# An antibody Fv against an XRE-family helix-turn-helix domain

An asparagine at the start of a short loop, just past a helix rich in acidic side chains, was the landmark of this site. The target was the XRE-family helix-turn-helix domain of a DNA-binding transcriptional regulator from Bacillota, and the binder was an antibody Fv. All structures, and all gains, losses and ties described here, were computed rather than measured.

Target sequence: MKANKLLDLREDKNLTQADIAKTLNVNQTTYSRYERGDINIPLDILIKMALFFNTSIDYILNLTNEKKPYKRKR

Starting Fv: VH: QVQLVQSGAEVKKPGSSVKVSCKASGYTFTSYRIHWVRQAPGQGLEWIGYISPSRGSAEYNQKFKDKATITADESTNTAYMELSSLRSEDTAVYYCARRERGLLYWGQGTLVTVSS VL: DIQMTQSPSTLSASVGDRVTITCSASSSINFLHWYQQKPGKAPKLLIYTNSNLQSGVPARFSGSGSGTEFTLTISSLQPDDFATYYCHQNFGLPWTFGQGTKVEVK

The predicted pose of the binder on its target:
Amino acid sequence: MKANKLLDLREDKNLTQADIAKTLNVNQTTYSRYERGDINIPLDILIKMALFFNTSIDYILNLTNEKKPYKRKR
Amino acid sequence: QVQLVQSGAEVKKPGSSVKVSCKASGYTFTSYRIHWVRQAPGQGLEWIGYISPSRGSAEYNQKFKDKATITADESTNTAYMELSSLRSEDTAVYYCARRERGLLYWGQGTLVTVSS
Amino acid sequence: DIQMTQSPSTLSASVGDRVTITCSASSSINFLHWYQQKPGKAPKLLIYTNSNLQSGVPARFSGSGSGTEFTLTISSLQPDDFATYYCHQNFGLPWTFGQGTKVEVK
């Protein structure tokens, strides 16, 4: 998805693509493709992203401008 | 090797406008914001704003929101900053820069001189 | 806006001196960077995120501090180090720079 919020979320945390790739346990080239929307993001990676950025999958996928996630289980 | 190459110096009259370009190379243009920073003669650095090329959206320092318009052209890997209603106090060197933690990559600067 | 105040504004020093420049933020910040600038040139990143030495920067440069008080230190000043130094926060919008510290020959 080309209009996703991943670039903004990463830049707001003052992180590089390499930093995020390491956190997600993916190589940097794969993460770069997620960020550009060149490939689909696997659901397990989307969950890791939402937890890491403390935001919703809806926000990451640009379906809302509300950055604060709903209260999560546990 | 990341490079940011800016357009040449401009001499402008008060009330006119100027558009400064910043051509990026050596990286994926849409993966990073381009920031604009100015430096008036003998003065320090001021952050103007940035463009997110992937979304085409800009964020501005409130001080410059009515002065500067930041855009990007993904097809040419070029960011632009247009300054409107120029006044003598707009005379400065204008830099584009790209972040890698801090602002690691800088253009060479574009001197804009506003004089009557 | 987060105000960044550098001290001193001008510093006279000799080759071999230990040079210390401070930067105070008007509120607590997490991301503070240091730049060197020579006349007619773009700023050059020295230290990122408080204390990390940028690749290619000599080890005589170091950064320290947290919260509101930050320090750039040059352990033994070299001729190439006469320049103006700026601190910069990218923690809150708008991004702000200190007013600069000119290090000049004594």

That asparagine, target Asn14, lay between the heavy and light chains, while heavy-chain arginines paired with target Asp8, Glu11, Asp12 and Asp19. Each design was built on and compared with the best so far, called the reference. Antibody numbering is sequential along each chain.

## 1. Heavy-chain Y32W

Heavy-chain Tyr32, in CDR-H1, only grazed target Leu7, Arg10, Glu11 and Gln17. Y32W yielded a predicted binder about equivalent to the reference and was not kept. The indole packed against target Glu11 and Thr16, so there was apparently room for it but little to gain.

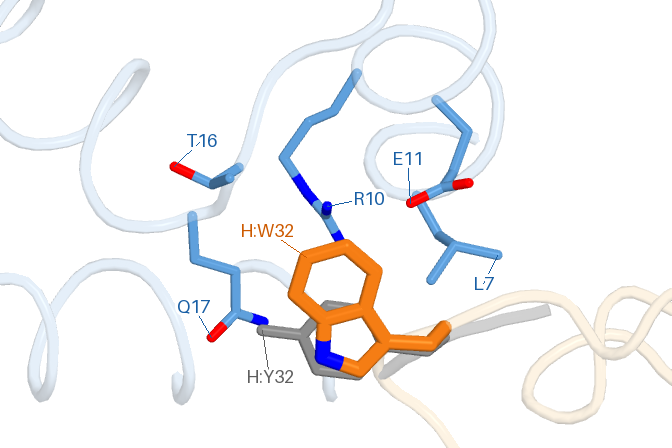
Heavy-chain Y32W near target Glu11 and Thr16, with the old side chain gray, the new one orange and target residues blue. Each close-up shows one of several predicted models, with close polar atoms joined by dashes; the text counts only contacts that most of the models share.

## 2. Heavy-chain R101F

Heavy-chain Arg101, in CDR-H3, lay against target Thr16 and formed a salt bridge with Asp19. With R101F, predicted binding went down, and the design was dropped. It gave no reliable pose, but phenylalanine cannot pair with a carboxylate, so the missing charge was a plausible cause.

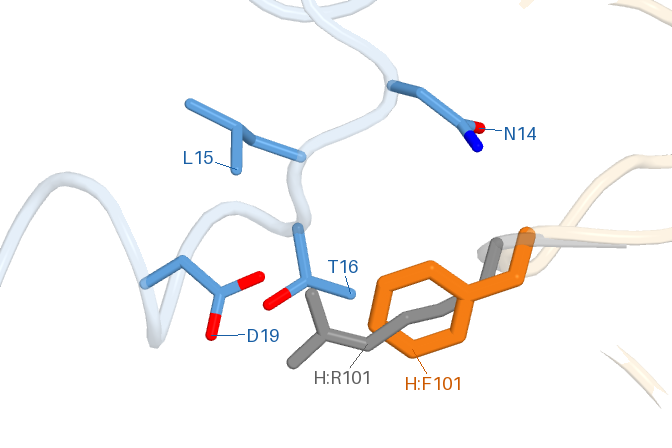
Heavy-chain R101F beside target Thr16 and Asp19.

## 3. Heavy-chain S52I + light-chain F31L

Heavy-chain Ser52, in CDR-H2, hydrogen-bonded to target Asp8, and light-chain Phe31, in CDR-L1, rested on target Lys13 and Asn14. The pair was predicted to lower affinity and was discarded. The complex could not be placed with confidence, and either the lost hydroxyl or the lost ring might have been responsible.

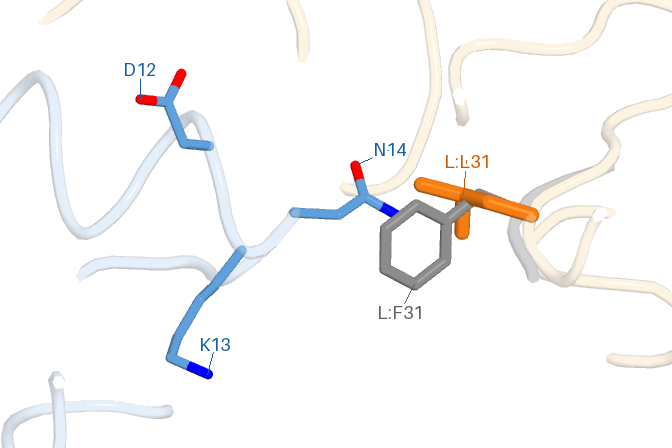
Light-chain F31L, laid onto the earlier design's pose, near target Lys13 and Asn14.

## 4. Heavy-chain S52N

Here heavy-chain Ser52, the partner of target Asp8, changed alone. S52N greatly improved predicted binding and became the reference. Asparagine kept the hydrogen bond and also packed on target Leu7, while heavy-chain Arg55 gained contact with target Ala3. The longer amide probably filled space that serine had left empty while still satisfying the carboxylate.

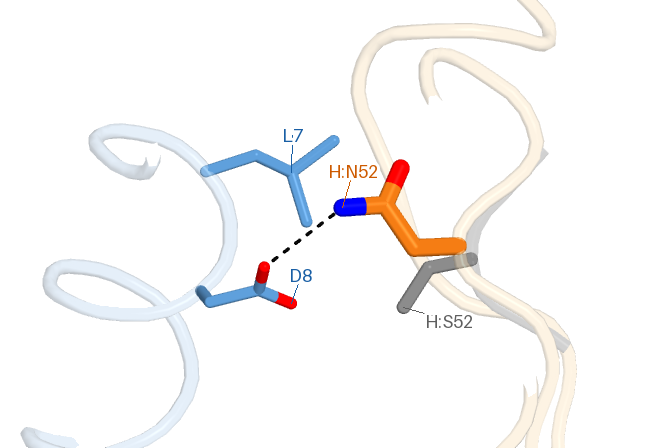
Heavy-chain S52N beside target Leu7 and Asp8.

## 5. Heavy-chain R33Q + light-chain W95K

Heavy-chain Arg33 lay along target Leu7, Asp8 and Glu11, forming salt bridges with Asp8 and Asp12. Light-chain Trp95, in CDR-L3, merely brushed Asp12. With both substitutions, the modelled complex seemed more loosely bound, and the reference stood.

Heavy-chain Gln33 still hydrogen-bonded to target Asp8, and light-chain Lys95 took over the salt bridge to Asp12, but contacts shifted around target Asn14 and Thr16. A neutral amide and a relocated charge were probably a poor replacement for an arginine spanning both aspartates.

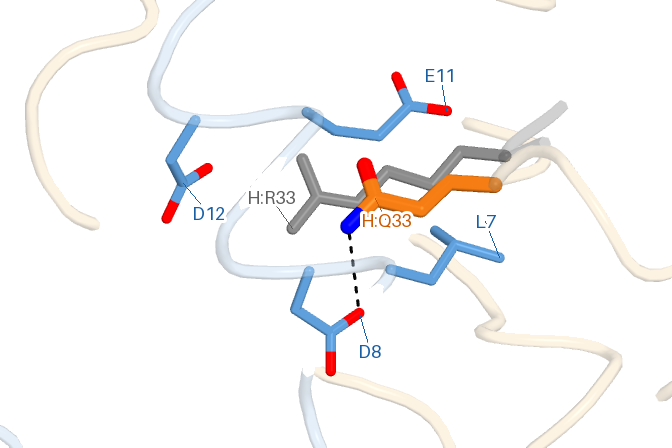
Heavy-chain R33Q facing target Leu7, Asp8, Glu11 and Asp12.

## 6. Heavy-chain Y32N + N52V + E100F + light-chain T49L

Heavy-chain Asn52 held target Leu7 and Asp8, and heavy-chain Glu100 lay on target Thr16. Heavy-chain Tyr32 and light-chain Thr49 only skimmed the target helix and Asn14, respectively. Predicted binding deteriorated sharply, and nothing was retained. No dependable pose emerged; valine's inability to hydrogen-bond to Asp8 was one suspect among several.

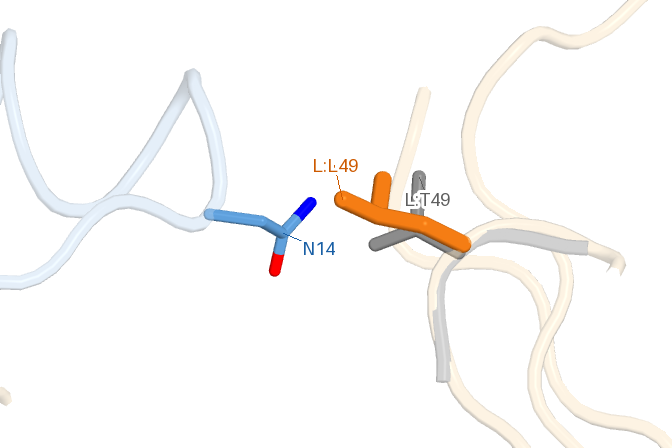
Light-chain T49L, laid onto the earlier design's pose, near target Asn14.

## 7. Heavy-chain T30S + N52S + A58T + R101E

In the heavy chain, Thr30 grazed target Leu7 and Arg36, Ala58 had no steady contact, Asn52 engaged Leu7 and Asp8, and Arg101 paired with Asp19. The combination yielded a much looser predicted binder and was rejected. Its pose was uncertain, but it undid the gain of design 4 and put a negative charge where target Asp19 had met a positive one, both likely costs.

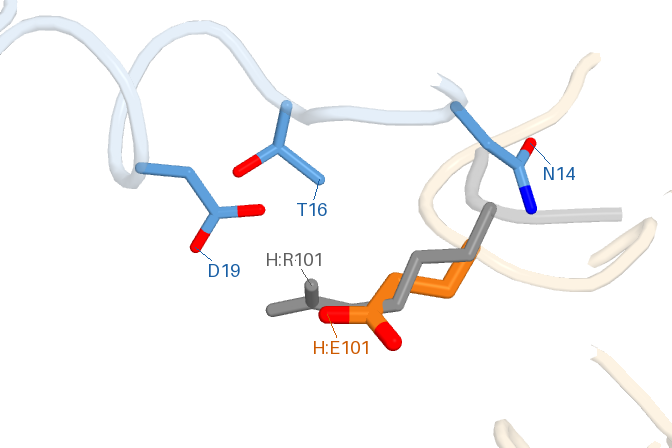
Heavy-chain R101E near target Asn14, Thr16 and Asp19.

## 8. Heavy-chain S31P

Heavy-chain Ser31 hydrogen-bonded to target Gln17 and, through its backbone, to Arg10. With S31P, predicted binding fell steeply, leaving the reference unchanged. There was no trustworthy pose to inspect. Proline lacks a hydroxyl and restricts the backbone, so it may have disturbed both interactions.

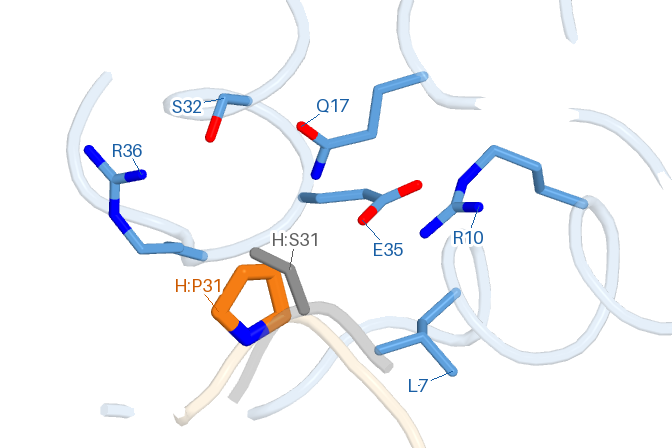
Heavy-chain S31P near target Arg10 and Gln17.

## 9. Heavy-chain E100L + light-chain F31D

Heavy-chain Glu100 touched target Thr16, and light-chain Phe31 covered target Lys13 and Asn14. This design was predicted to reduce affinity and was set aside. Leucine still reached Thr16, although heavy-chain Arg101 no longer did. Aspartate hydrogen-bonded to Asn14 but gave up the ring's packing, possibly a poor trade, though neither substitution was tested alone.

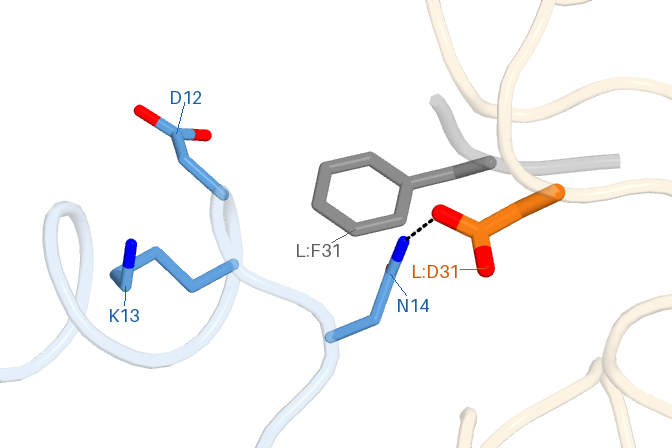
Light-chain F31D beside target Lys13 and Asn14.

## 10. Heavy-chain T30W + R55Y

Heavy-chain Thr30 made only glancing contact with target Leu7 and Arg36. Heavy-chain Arg55, in CDR-H2, packed on target Ala3 and Lys5 and formed a salt bridge with Asp8. Together the substitutions greatly reduced predicted binding and were not adopted.

Tryptophan packed on target Arg36, and tyrosine stayed on Ala3 and Lys5 without the salt bridge. Heavy-chain Arg33 also lost its hydrogen bond to the Asp8 backbone. The two rings may have displaced the loops, but their effects could not be separated.

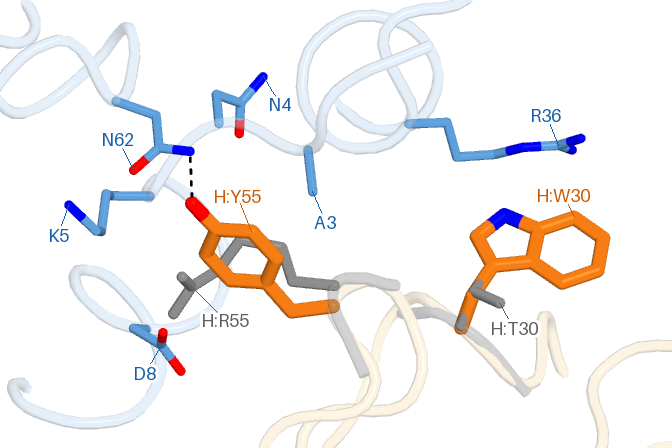
Heavy-chain R55Y and T30W near target Ala3, Lys5, Asp8 and Arg36.

## 11. Heavy-chain R99K + R101G

Heavy-chain Arg99, in CDR-H3, formed a salt bridge with target Glu11 and packed on Asn14, but sat close to the like charge of target Arg10. Heavy-chain Arg101 engaged Thr16 and Asp19. The modelled complex seemed less tightly bound, so the reference remained. Lysine preserved the Glu11 salt bridge, whereas glycine left Asp19 without its partner, the likelier cost given design 2.

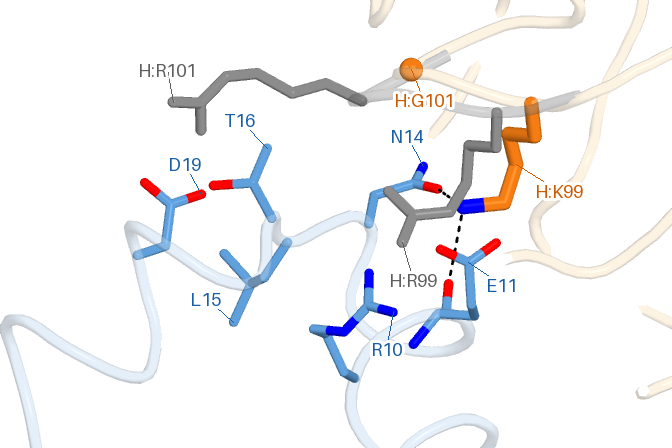
Heavy-chain R99K and R101G near target Glu11, Asn14, Thr16 and Asp19.

## 12. Heavy-chain S54L + light-chain N90S

Heavy-chain Ser54, in CDR-H2, scarcely reached target Lys2 and Leu7, while light-chain Asn90, in CDR-L3, hydrogen-bonded to target Asn14. Predicted binding improved, and both substitutions entered the reference.

Leucine packed on target Leu7, although heavy-chain Arg33 lost its own contact there. Serine kept the hydrogen bond to Asn14 and added another through its backbone. Better hydrophobic cover of Leu7 and a closer fit around Asn14 could each have contributed.

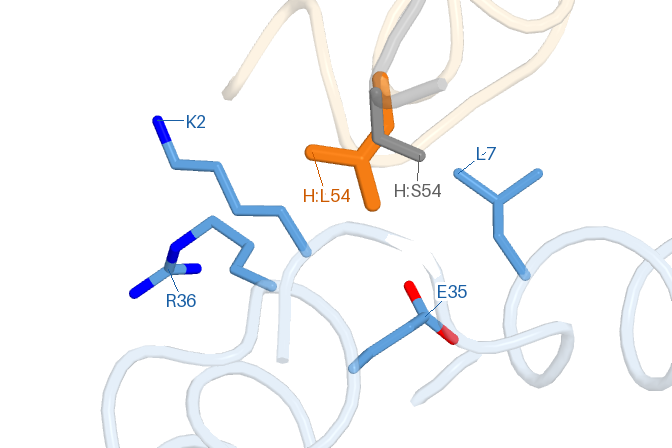
Heavy-chain S54L near target Lys2, Leu7 and Arg36.

## 13. Heavy-chain N52Y + R55H

Heavy-chain Asn52 and Arg55 both engaged target Asp8, with Asn52 also on Leu7 and Arg55 on Ala3 and Lys5. This pair yielded a far looser predicted binder and was abandoned. No convincing pose was found. Tyrosine may have been too large for the space asparagine occupied, and a mostly neutral histidine would be unlikely to keep the salt bridge.

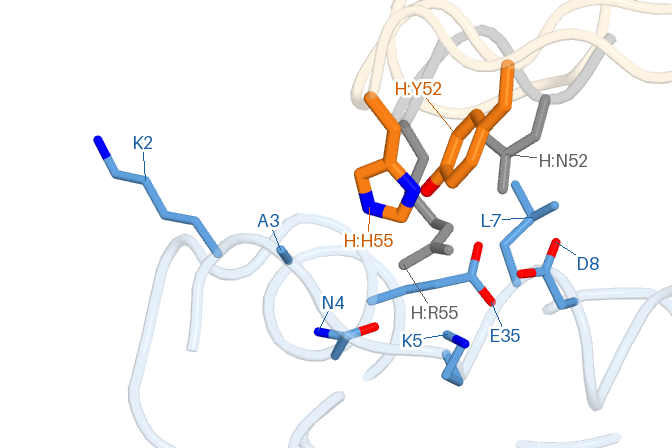
Heavy-chain R55H and N52Y near target Ala3, Lys5, Leu7 and Asp8.

## 14. Heavy-chain R55Y + R99A + E100A + light-chain G92S

Heavy-chain Arg55 and Arg99 formed salt bridges with target Asp8 and Glu11, but lay near the like charges of Lys5 and Arg10, respectively. Heavy-chain Glu100 touched Thr16, and light-chain Gly92 had no stable contact. With these substitutions, predicted binding went up, and the design became the reference.

Heavy-chain Tyr55 packed on target Lys2 and kept the hydrogen bond to the Ala3 backbone. Ala99 hardly touched the target, but Ala100 settled against Asn14, Leu15 and Thr16. Heavy-chain Tyr32 now packed on target Arg10 and Thr16 and hydrogen-bonded to the Gln17 backbone. Light-chain Ser92 stayed out of contact.

Trimming CDR-H3 probably let the target loop sit closer, and relief of charge repulsion may have offset the lost salt bridges. No substitution could be credited alone, and R55Y had accompanied a predicted loss in design 10.

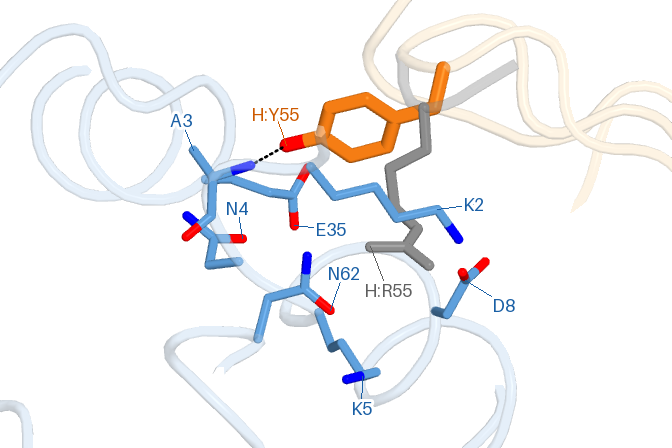
Heavy-chain R55Y near target Lys2, Ala3, Lys5 and Asp8.

## 15. Heavy-chain Y32F + Y55F

Heavy-chain Tyr32 and Tyr55 hydrogen-bonded to the target backbone at Gln17 and Ala3, respectively. Removing both hydroxyls was predicted to lower affinity severely, and the tyrosines stayed. Both hydrogen bonds vanished, Phe32 only skimmed the helix, and Phe55 packed on target Ala3 instead of Lys2. Heavy-chain Arg101 also lost a backbone hydrogen bond to target Asn14. At least one hydroxyl probably anchored this arrangement.

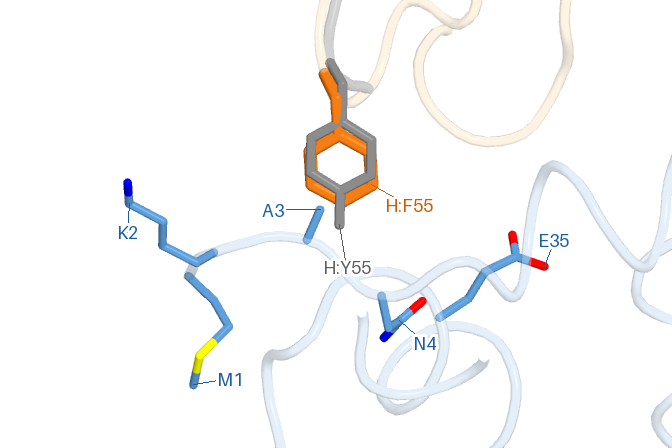
Heavy-chain Y55F near target Lys2 and Ala3.

## 16. Heavy-chain R33K + light-chain S90Y

Heavy-chain Arg33 bridged target Asp8 and Asp12 and contacted Glu11, while light-chain Ser90 hydrogen-bonded to target Asn14. The substitutions markedly reduced predicted binding and were not carried forward. The pose was unresolved. Lysine may not span both carboxylates as a guanidinium does, and tyrosine may have crowded Asn14.

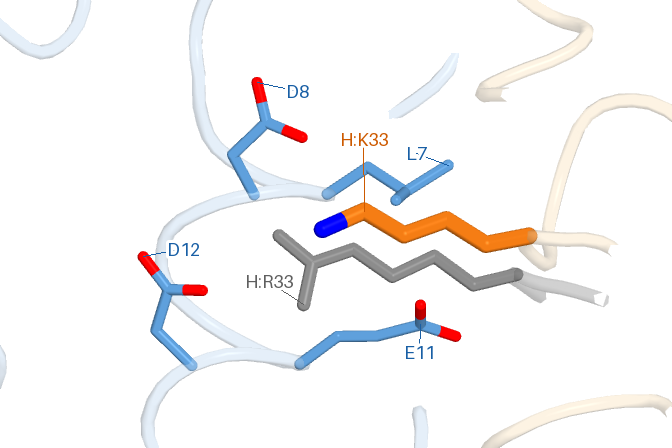
Heavy-chain R33K facing target Asp8, Glu11 and Asp12.

## 17. Heavy-chain A100M

Heavy-chain Ala100 nestled against target Asn14, Leu15 and Thr16. With A100M, the modelled complex seemed far more loosely bound, and alanine was retained. Methionine reached only Thr16, as glutamate and leucine had before it. Heavy-chain Tyr32 lost its hold on target Thr16 and Gln17, and the Tyr55 hydrogen bond moved from target Ala3 to Asn4. The longer side chain probably prevented the close approach that alanine allowed.

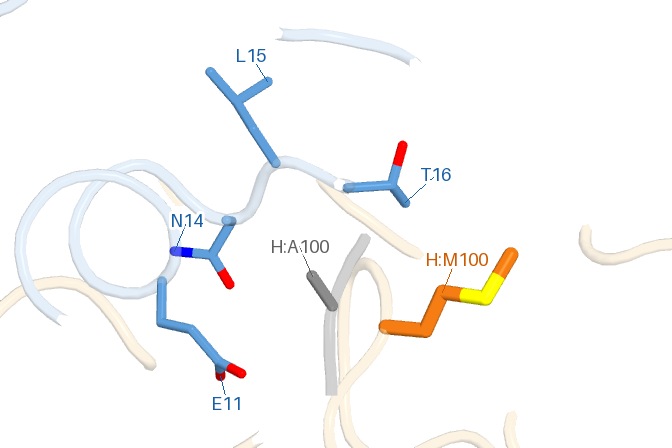
Heavy-chain A100M beside target Asn14, Leu15 and Thr16.

## What the target favored

Design 14 was the best overall, with a confidently modelled interface and far better predicted binding than the start. It carried heavy-chain S52N + S54L + R55Y + R99A + E100A and light-chain N90S + G92S.

Final Fv: VH: QVQLVQSGAEVKKPGSSVKVSCKASGYTFTSYRIHWVRQAPGQGLEWIGYINPLYGSAEYNQKFKDKATITADESTNTAYMELSSLRSEDTAVYYCARAARGLLYWGQGTLVTVSS VL: DIQMTQSPSTLSASVGDRVTITCSASSSINFLHWYQQKPGKAPKLLIYTNSNLQSGVPARFSGSGSGTEFTLTISSLQPDDFATYYCHQSFSLPWTFGQGTKVEVK

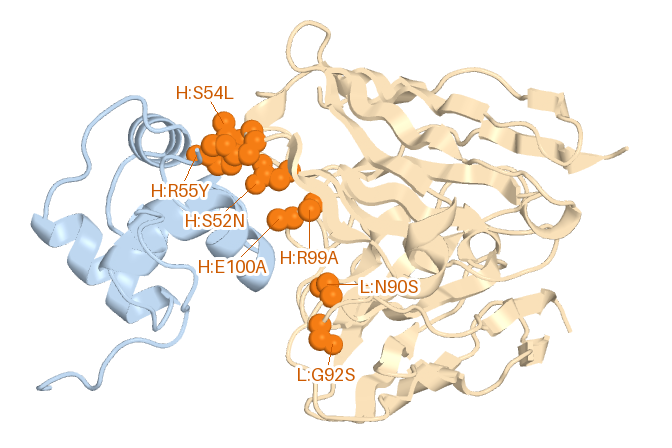
The final complex, with the target pale blue, the binder pale orange and side chains that differ from the start as orange spheres.

Along the target helix, the predictions favored heavy-chain Arg33 across Asp8 and Asp12, the compact amide of Asn52 at Leu7 and Asp8, and the hydrophobic Leu54 over Leu7. Hydroxyl-bearing heavy-chain residues held the edges: Ser31 and Tyr32 at target Arg10 and Gln17, and Tyr55 at Lys2 and Ala3.

At the target loop, they favored a small side chain at heavy-chain position 100, with Arg101 reaching beyond it to Asp19. Light-chain Phe31 supplied an aromatic face for target Lys13 and Asn14, while light-chain His33 and Ser90 hydrogen-bonded to Asn14.

The clearest things to avoid, each tested alone, were heavy-chain proline at 31, methionine at 100 and phenylalanine in place of Arg101. Combined substitutions also argued, less directly, against replacing heavy-chain Arg33, Asn52 or light-chain Phe31, and against removing both tyrosine hydroxyls. Overall, the predictions favored a close fit to the Asn14 loop and arginines facing the aspartates, while the arginines that sat near the target's own positive charges could be given up.